Engineer: The target is a PaaI family thioesterase from Pseudomonadota, possibly a single domain of it: MSSLEKPKTYFGLEIPYLDFLQLEPVLCADNRAITRIKIRDELRNSRGHIHGGAIMSILDFTLSAAGRASDPLGIGMATIDMHTTCLEPAITDLTVEARCIRRGSSIAFCEGEVLDTAGNIIAKATAAFKVLRIKPSA

The starting design is an 87-residue minibinder: SLQGGLTDEEAEFLRREAVEAAAEAAASTGEARDARDVFGAGLRLVAKDPKFAKEVAETVDYLVENHPELFEEYQRAINIVRRVARN

A model of the two together, with the target as the first chain:
Amino acid sequence: MSSLEKPKTYFGLEIPYLDFLQLEPVLCADNRAITRIKIRDELRNSRGHIHGGAIMSILDFTLSAAGRASDPLGIGMATIDMHTTCLEPAITDLTVEARCIRRGSSIAFCEGEVLDTAGNIIAKATAAFKVLRIKPSA
Amino acid sequence: SLQGGLTDEEAEFLRREAVEAAAEAAASTGEARDARDVFGAGLRLVAKDPKFAKEVAETVDYLVENHPELFEEYQRAINIVRRVARN
């Protein structure tokens, strides 16, 4: 980055792995989060589809962002379990949409979907996160 | 064997029930799908480590209160989670 630019953030967080993926943060509010990613050769698996690991990575971030949407810098989410179902080949740009369904005292449950440019559901995930309180960065 | 009040048989039973809940969620929409997905995820956590039982029981109680008809067939799984949570 140039010496005059701030680092890219993902709803306020600096995450170099997401810089590599070139994830686009779109919305994080009202117990929801939306991100987007463009298909690129670097993301493709041996069959030319966006790699399942990349799909799982953007699902994990976006679901956790939905869980933290009320205070993205003050609430952390540590993934306990994520169950992903891959439904279709990922051959276009993708949008990830996630919601926090239930936040109990210390565990949050979120779900999300990955959509292609035609609106087909490419993948779905559910996840459980441990809710953490993070001291805001100064 | 016994781990935190959960036998190996009970853990395997919870895993099977979580698979069934996930299958039912895949065939559902809206609030019913969300409730079934959360329920299945909770059962997987308890089967993975019974230390999660207290936190999962809170969520299970919420789901049963708000969607009692969806979980009538899961009473044994619910009872296991609640019992382990009381340990």

How does it sit on the target?

Analyst: Every structure and outcome here is predicted, and none rests on a binding measurement. The binder lays helices 2 and 3 across the target's strands. On helix 2, Val38, Ala41 and Leu45 cover a hydrophobic patch made of target Ile80, Ile101, Phe109 and Ala128. On either side, binder Asp34 forms a salt bridge with target Arg99, and binder Arg44 with target Asp81. Binder Lys48 and Phe52 meet target Ile80, while helix 3 brings Glu55 and Glu58 to the target loop carrying Ser105 and Ser106.

Engineer: What does Asp34Trp do on helix 2?

Analyst: It is computed to be about neutral, so the starting design remains the current lead. Besides pairing with target Arg99, the aspartate touches target Ile101 and lies near the like-charged Glu111. Removing its charge may trade an attraction against a repulsion, but the variant has no reliable pose to support that reading.

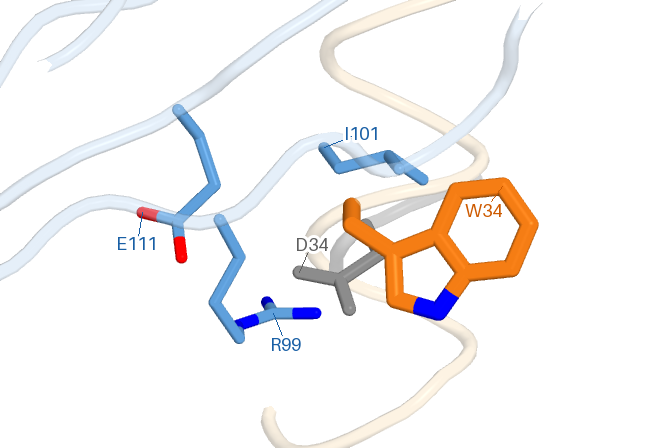
Asp34Trp laid onto the earlier pose, with the old side chain gray, the new one orange, and target Arg99, Ile101 and Glu111 blue. Each close-up shows one of several predicted models, with close polar atoms joined by dashes; the description keeps to bonds found in a majority of the models.

Engineer: And Glu55Asp, on helix 3?

Analyst: That substitution is computed to be favorable and is carried forward. The shorter acid keeps the hydrogen bond to target Ser106 and the contact with Ile107, but gives up the salt bridge to target Lys130. Meanwhile, binder Lys48 switches from the backbone of target Ile80 to Asp81, and binder Arg44 leaves target His83. A shorter side chain may fit better beside the loop, though the contacts do not settle it.

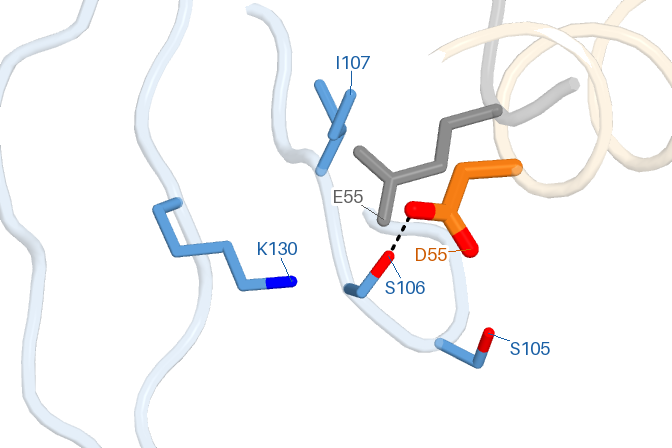
Glu55Asp beside target Ser105, Ser106, Ile107 and Lys130.

Engineer: How does Leu45Val fare on helix 2?

Analyst: It is computed to be strongly favorable, and it joins Asp55 in the current lead. Leucine lies against target Ile107, Phe109 and Ala128, whereas valine rests on Ile80. Binder Arg44 now settles against target Asp81 and His83, and Lys48 recovers its backbone hydrogen bond. The smaller hydrophobic residue plausibly lets the helix seat better.

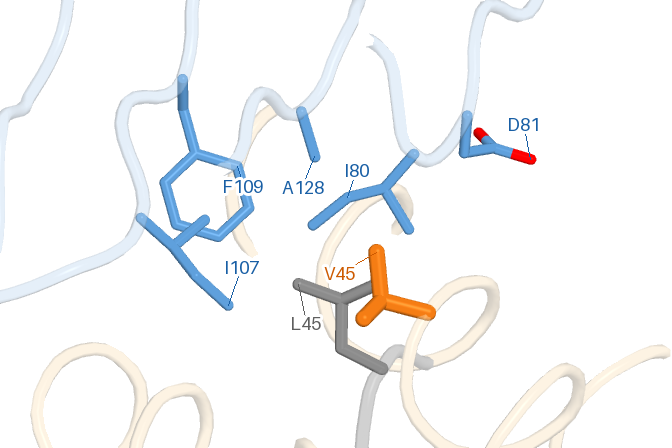
Leu45Val among target Ile80, Ile107, Phe109 and Ala128.

Engineer: What about Ala41Gly, a turn earlier?

Analyst: This step is computed to be strongly unfavorable, so alanine stays. Its methyl group touches target Phe109, and with glycine the binder cannot be placed with confidence. Glycine removes that packing and tends to destabilize helices, and either effect could contribute.

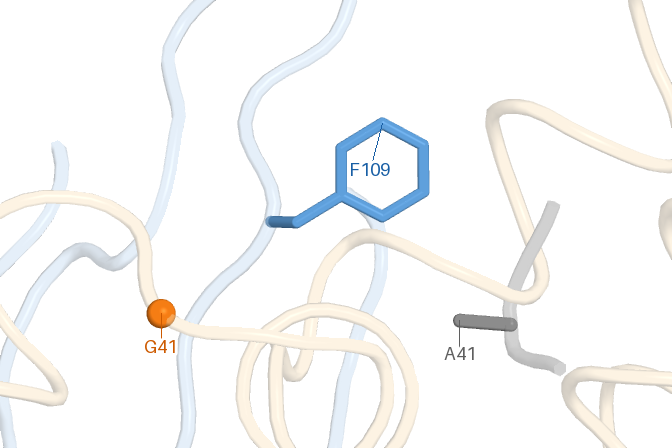
Ala41Gly overlaid on the earlier pose, next to target Phe109.

Engineer: What happens with Phe52Arg, in the binder's loop?

Analyst: The change is computed to be highly unfavorable and is dropped. Phenylalanine covers target Ile80 and Ile107. Arginine still reaches Ile80, but loses Ile107 and brings a positive charge near target Lys130. Poorer packing and repulsion are the likely costs.

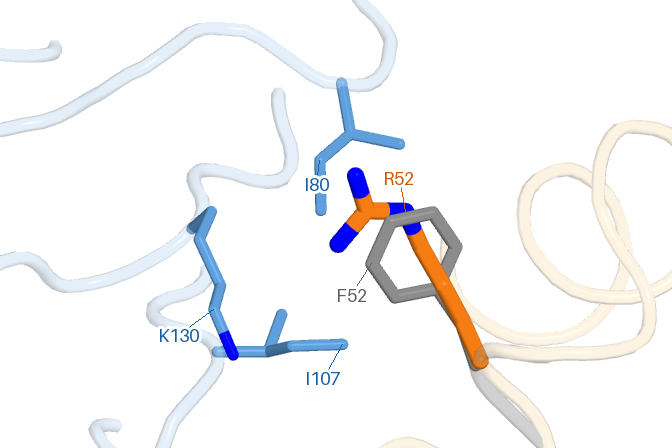
Phe52Arg with target Ile80, Ile107 and Lys130.

Engineer: And Arg44Lys, on helix 2?

Analyst: It is computed to be strongly unfavorable, and arginine is retained. Arginine lies against target Asp81 and His83 and forms a salt bridge with the aspartate. The lysine variant has no dependable pose, which suggests that a positive charge alone does not reproduce arginine's fit.

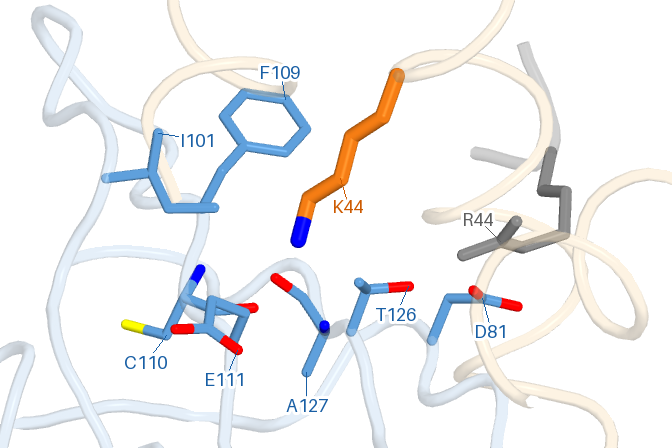
Arg44Lys laid onto the earlier pose, with target Asp81, Phe109, Glu111 and Thr126.

Engineer: What does Arg33Trp give, further back on that helix?

Analyst: The result is computed to be very unfavorable, leaving the current lead unchanged. Binder Arg33 sits near target Lys124, a like charge, so replacing it might seem helpful. Yet the tryptophan variant's placement is uncertain, and the contacts do not explain the loss.

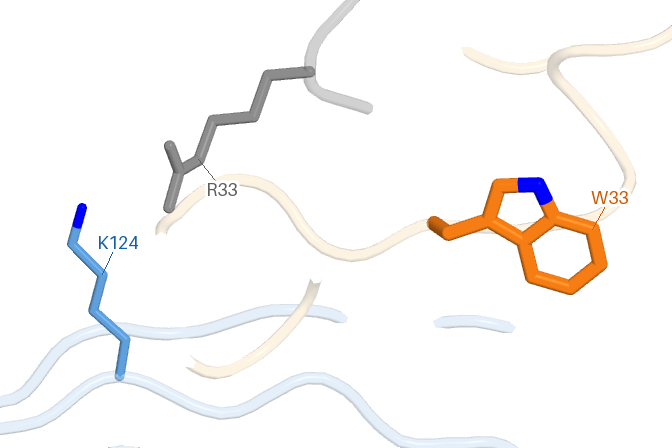
Arg33Trp overlaid on the earlier pose, near target Lys124.

Engineer: How about Glu58Leu, on helix 3?

Analyst: That is computed to be strongly unfavorable and is not kept. Glutamate hydrogen-bonds to both the backbone and the side chain of target Ser105. Leucine's side chain can do neither and only grazes target Arg102, so the binder probably loses an anchor on the loop.

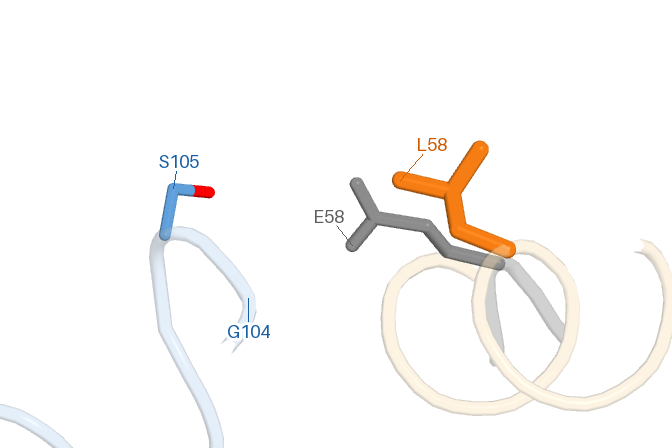
Glu58Leu beside target Gly104 and Ser105.

Engineer: What follows from Lys48Glu, at the end of helix 2?

Analyst: The reversal is computed to be highly unfavorable, so lysine remains. It donates a hydrogen bond to the backbone of target Ile80, which a glutamate side chain cannot do. An acid might also be repelled by target Asp81, but with no trustworthy pose for the variant, both explanations are tentative.

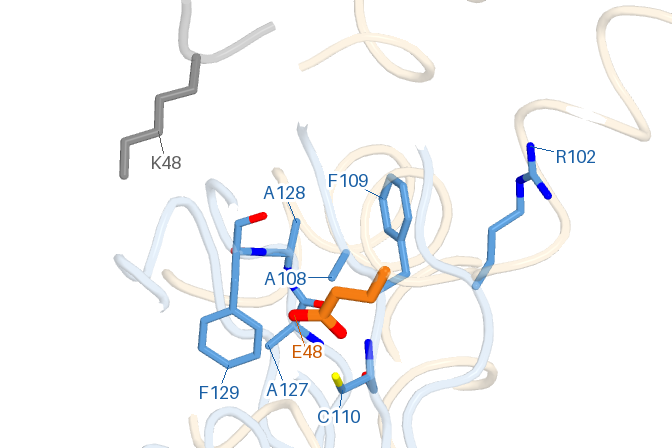
Lys48Glu laid onto the earlier pose, with target Arg102, Phe109, Ala128 and Phe129.

Engineer: And Glu58Asp?

Analyst: It is computed to be strongly unfavorable, and Glu58 stays. Aspartate preserves the charge, but no clear binding arrangement emerges. Taken with the leucine result, this suggests that bonding to target Ser105 needs both glutamate's polar tip and its reach.

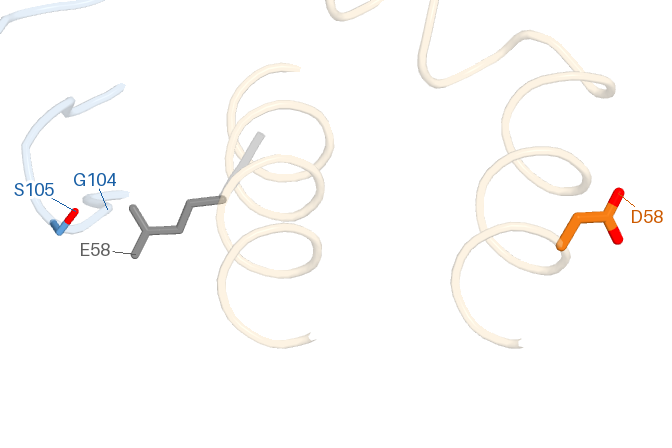
Glu58Asp overlaid on the earlier pose, beside target Gly104 and Ser105.

Engineer: What about Asp34Glu?

Analyst: This substitution is computed to be very unfavorable and is set aside. Aspartate pairs with target Arg99 and touches Ile101, while the glutamate variant cannot be reliably positioned. Size alone is a poor explanation, since the much larger tryptophan is about neutral in the starting design. The cause remains unclear.

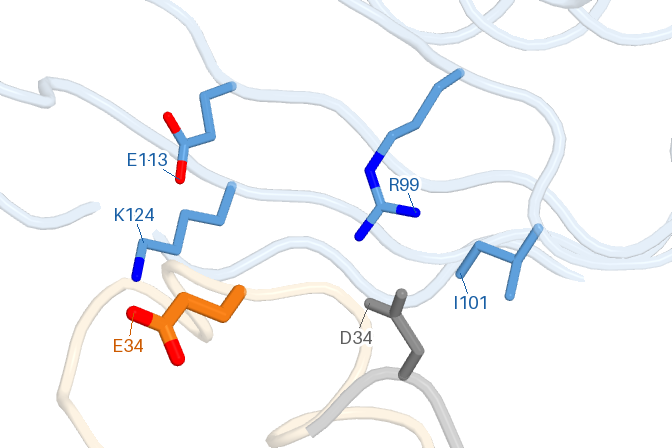
Asp34Glu laid onto the earlier pose, with target Arg99, Ile101, Glu113 and Lys124.

Engineer: How does Val38Met do on helix 2?

Analyst: It is computed to be strongly unfavorable, so valine is kept. Valine nestles against target Ile101 and Phe109. With methionine the binder adopts a different pose, in which that residue has no lasting contact. The longer chain may not fit the original site.

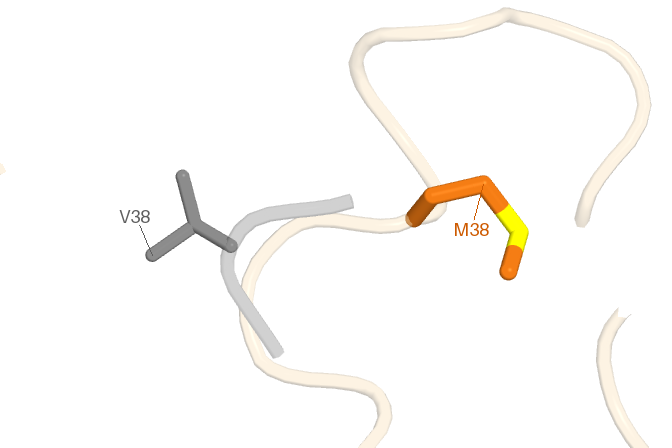
Val38Met with the old binder laid onto the new pose and no target residue close enough to draw.

Engineer: And Ala41Met?

Analyst: This step is computed to be favorable, and Met41 enters the current lead. Methionine keeps alanine's contact with target Phe109 and extends to Thr126 and Ala127, although binder Arg44 loses its packing against target His83. The flexible side chain appears to fill space that alanine leaves open over the strands.

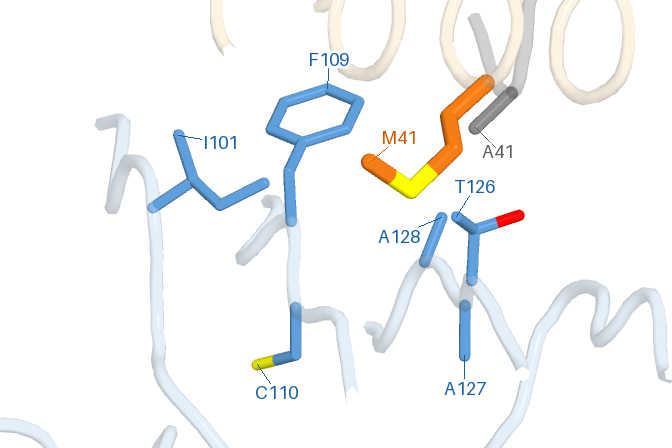
Ala41Met among target Ile101, Phe109, Thr126 and Ala127.

Engineer: What does Arg44Met do in that design?

Analyst: It is computed to be roughly neutral, so the current lead keeps arginine. The salt bridge to target Asp81 and the hydrogen bond to Thr126 disappear, and methionine finds no steady partner. Binder Lys48, however, leaves the backbone of target Ile80 and pairs with Asp81, which may compensate. Lysine at position 44 was judged before Met41 was present, so the two replacements are not directly comparable.

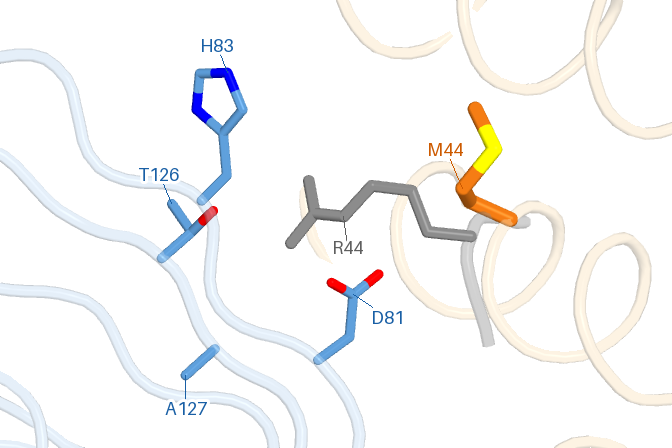
Arg44Met with target Asp81, His83, Thr126 and Ala127.

Engineer: And Lys48Glu with Met41 present?

Analyst: Again it is computed to be strongly unfavorable, and it is discarded. Glutamate loses the bond to the backbone of target Ile80 and makes no stable contact of its own. Binder Val45 also leaves Ile80, while binder Glu58 and Thr59 lose hydrogen bonds to target Ser105 and Arg102. Repulsion from target Asp81 could be shifting the binder.

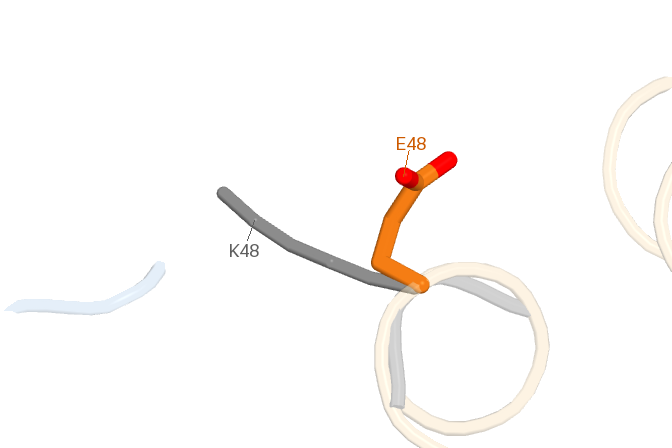
Lys48Glu with the old binder laid onto the new pose and no target residue near enough to show.

Engineer: What about Asp49Gln, in the binder's loop?

Analyst: It is computed to be favorable and is carried forward. Aspartate has no persistent contact, whereas glutamine hydrogen-bonds to the backbone of target Ile80 as binder Lys48 gives up that role. A neutral amide may suit this strand better, since it can donate a hydrogen bond and brings no negative charge toward target Asp81.

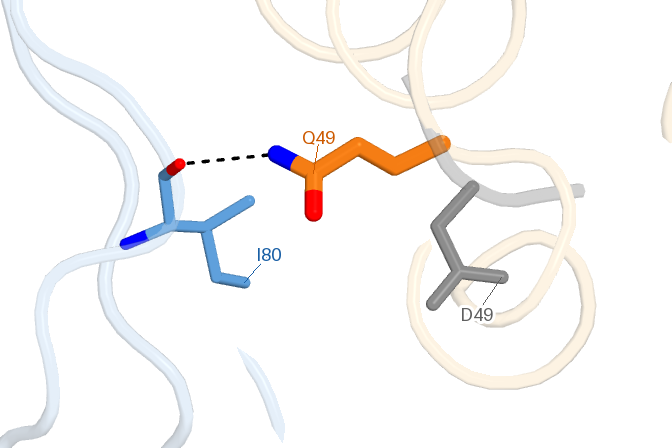
Asp49Gln beside target Ile80.

Engineer: How does Met41Tyr fare?

Analyst: Tyrosine is computed to be highly unfavorable, so methionine stays. The ring keeps target Phe109 and Thr126, adds Ala127 and Ala128, and its hydroxyl hydrogen-bonds to Asp81. But binder Arg44 loses its bonds to target Asp81 and Thr126, and binder Val45 loses target Ile80. The bulky residue seems to gain its contacts at its neighbors' expense.

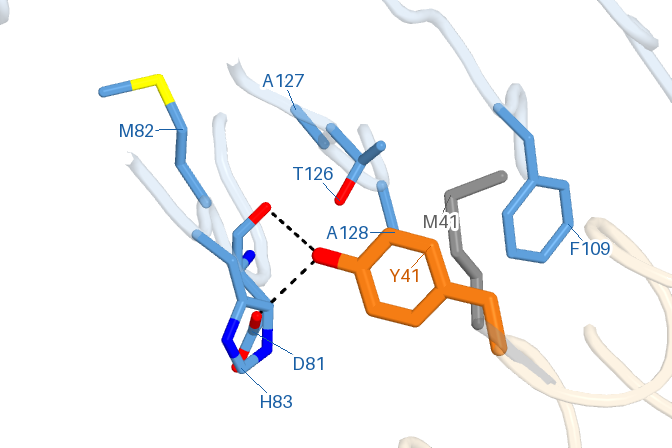
Met41Tyr among target Asp81, Phe109, Thr126, Ala127 and Ala128.

Engineer: And Val38Asp?

Analyst: That is computed to be strongly unfavorable and is not adopted. In the current lead, valine touches target Ile101, Arg102 and Phe109, while the aspartate variant has no convincing pose. Burying a charge against this largely hydrophobic surface is probably costly. Together with the methionine result, this points to a compact nonpolar side chain.

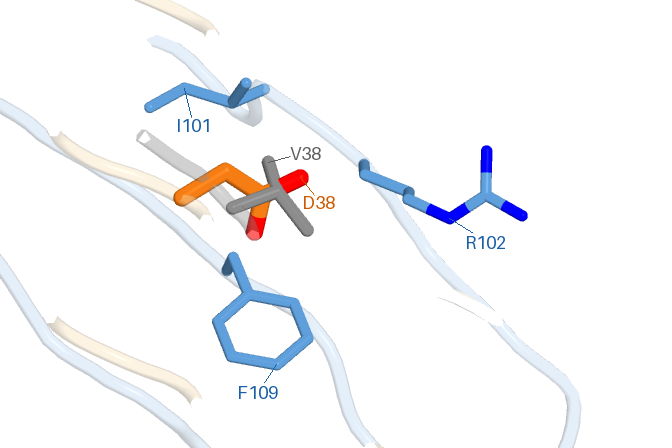
Val38Asp overlaid on the earlier pose, with target Ile101, Arg102 and Phe109.

Engineer: Which design ranks highest overall?

Analyst: Glu55Asp + Leu45Val + Ala41Met + Asp49Gln is computed to be far more favorable than the start, and its interface is predicted with confidence. Its sequence is: SLQGGLTDEEAEFLRREAVEAAAEAAASTGEARDARDVFGMGLRVVAKQPKFAKDVAETVDYLVENHPELFEEYQRAINIVRRVARN

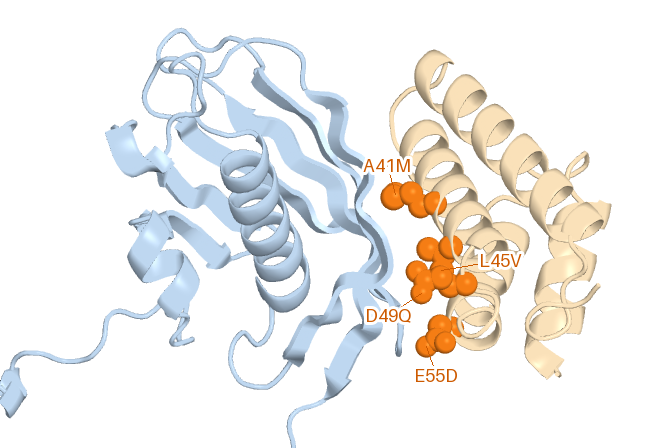
The whole final complex, with the target pale blue, the binder pale orange, and the side chains that differ from the start as orange spheres.

Engineer: What does this target want from a binder?

Analyst: The predictions favor a carefully sized hydrophobic face over target Ile80, Ile101 and Phe109. On the binder, that means compact valines at 38 and 45, a flexible methionine at 41 and phenylalanine at 52. Around that face they favor polar groups with suitable reach: Gln49 for the backbone of target Ile80, the short Asp55 for target Ser106, and the longer Glu58 for target Ser105. In the best design, binder Asp34, Arg44 and Asp55 pair with target Arg99, Asp81 and Lys130, respectively, though methionine can stand in at 44.

The predictions disfavor glycine or tyrosine at binder position 41, methionine or aspartate at 38, an acid at 48, arginine at 52, leucine at 58 and tryptophan at 33. They also argue against assuming that a swap preserving charge is harmless, as positions 34, 44 and 58 show, or that added contacts help when neighboring residues lose theirs.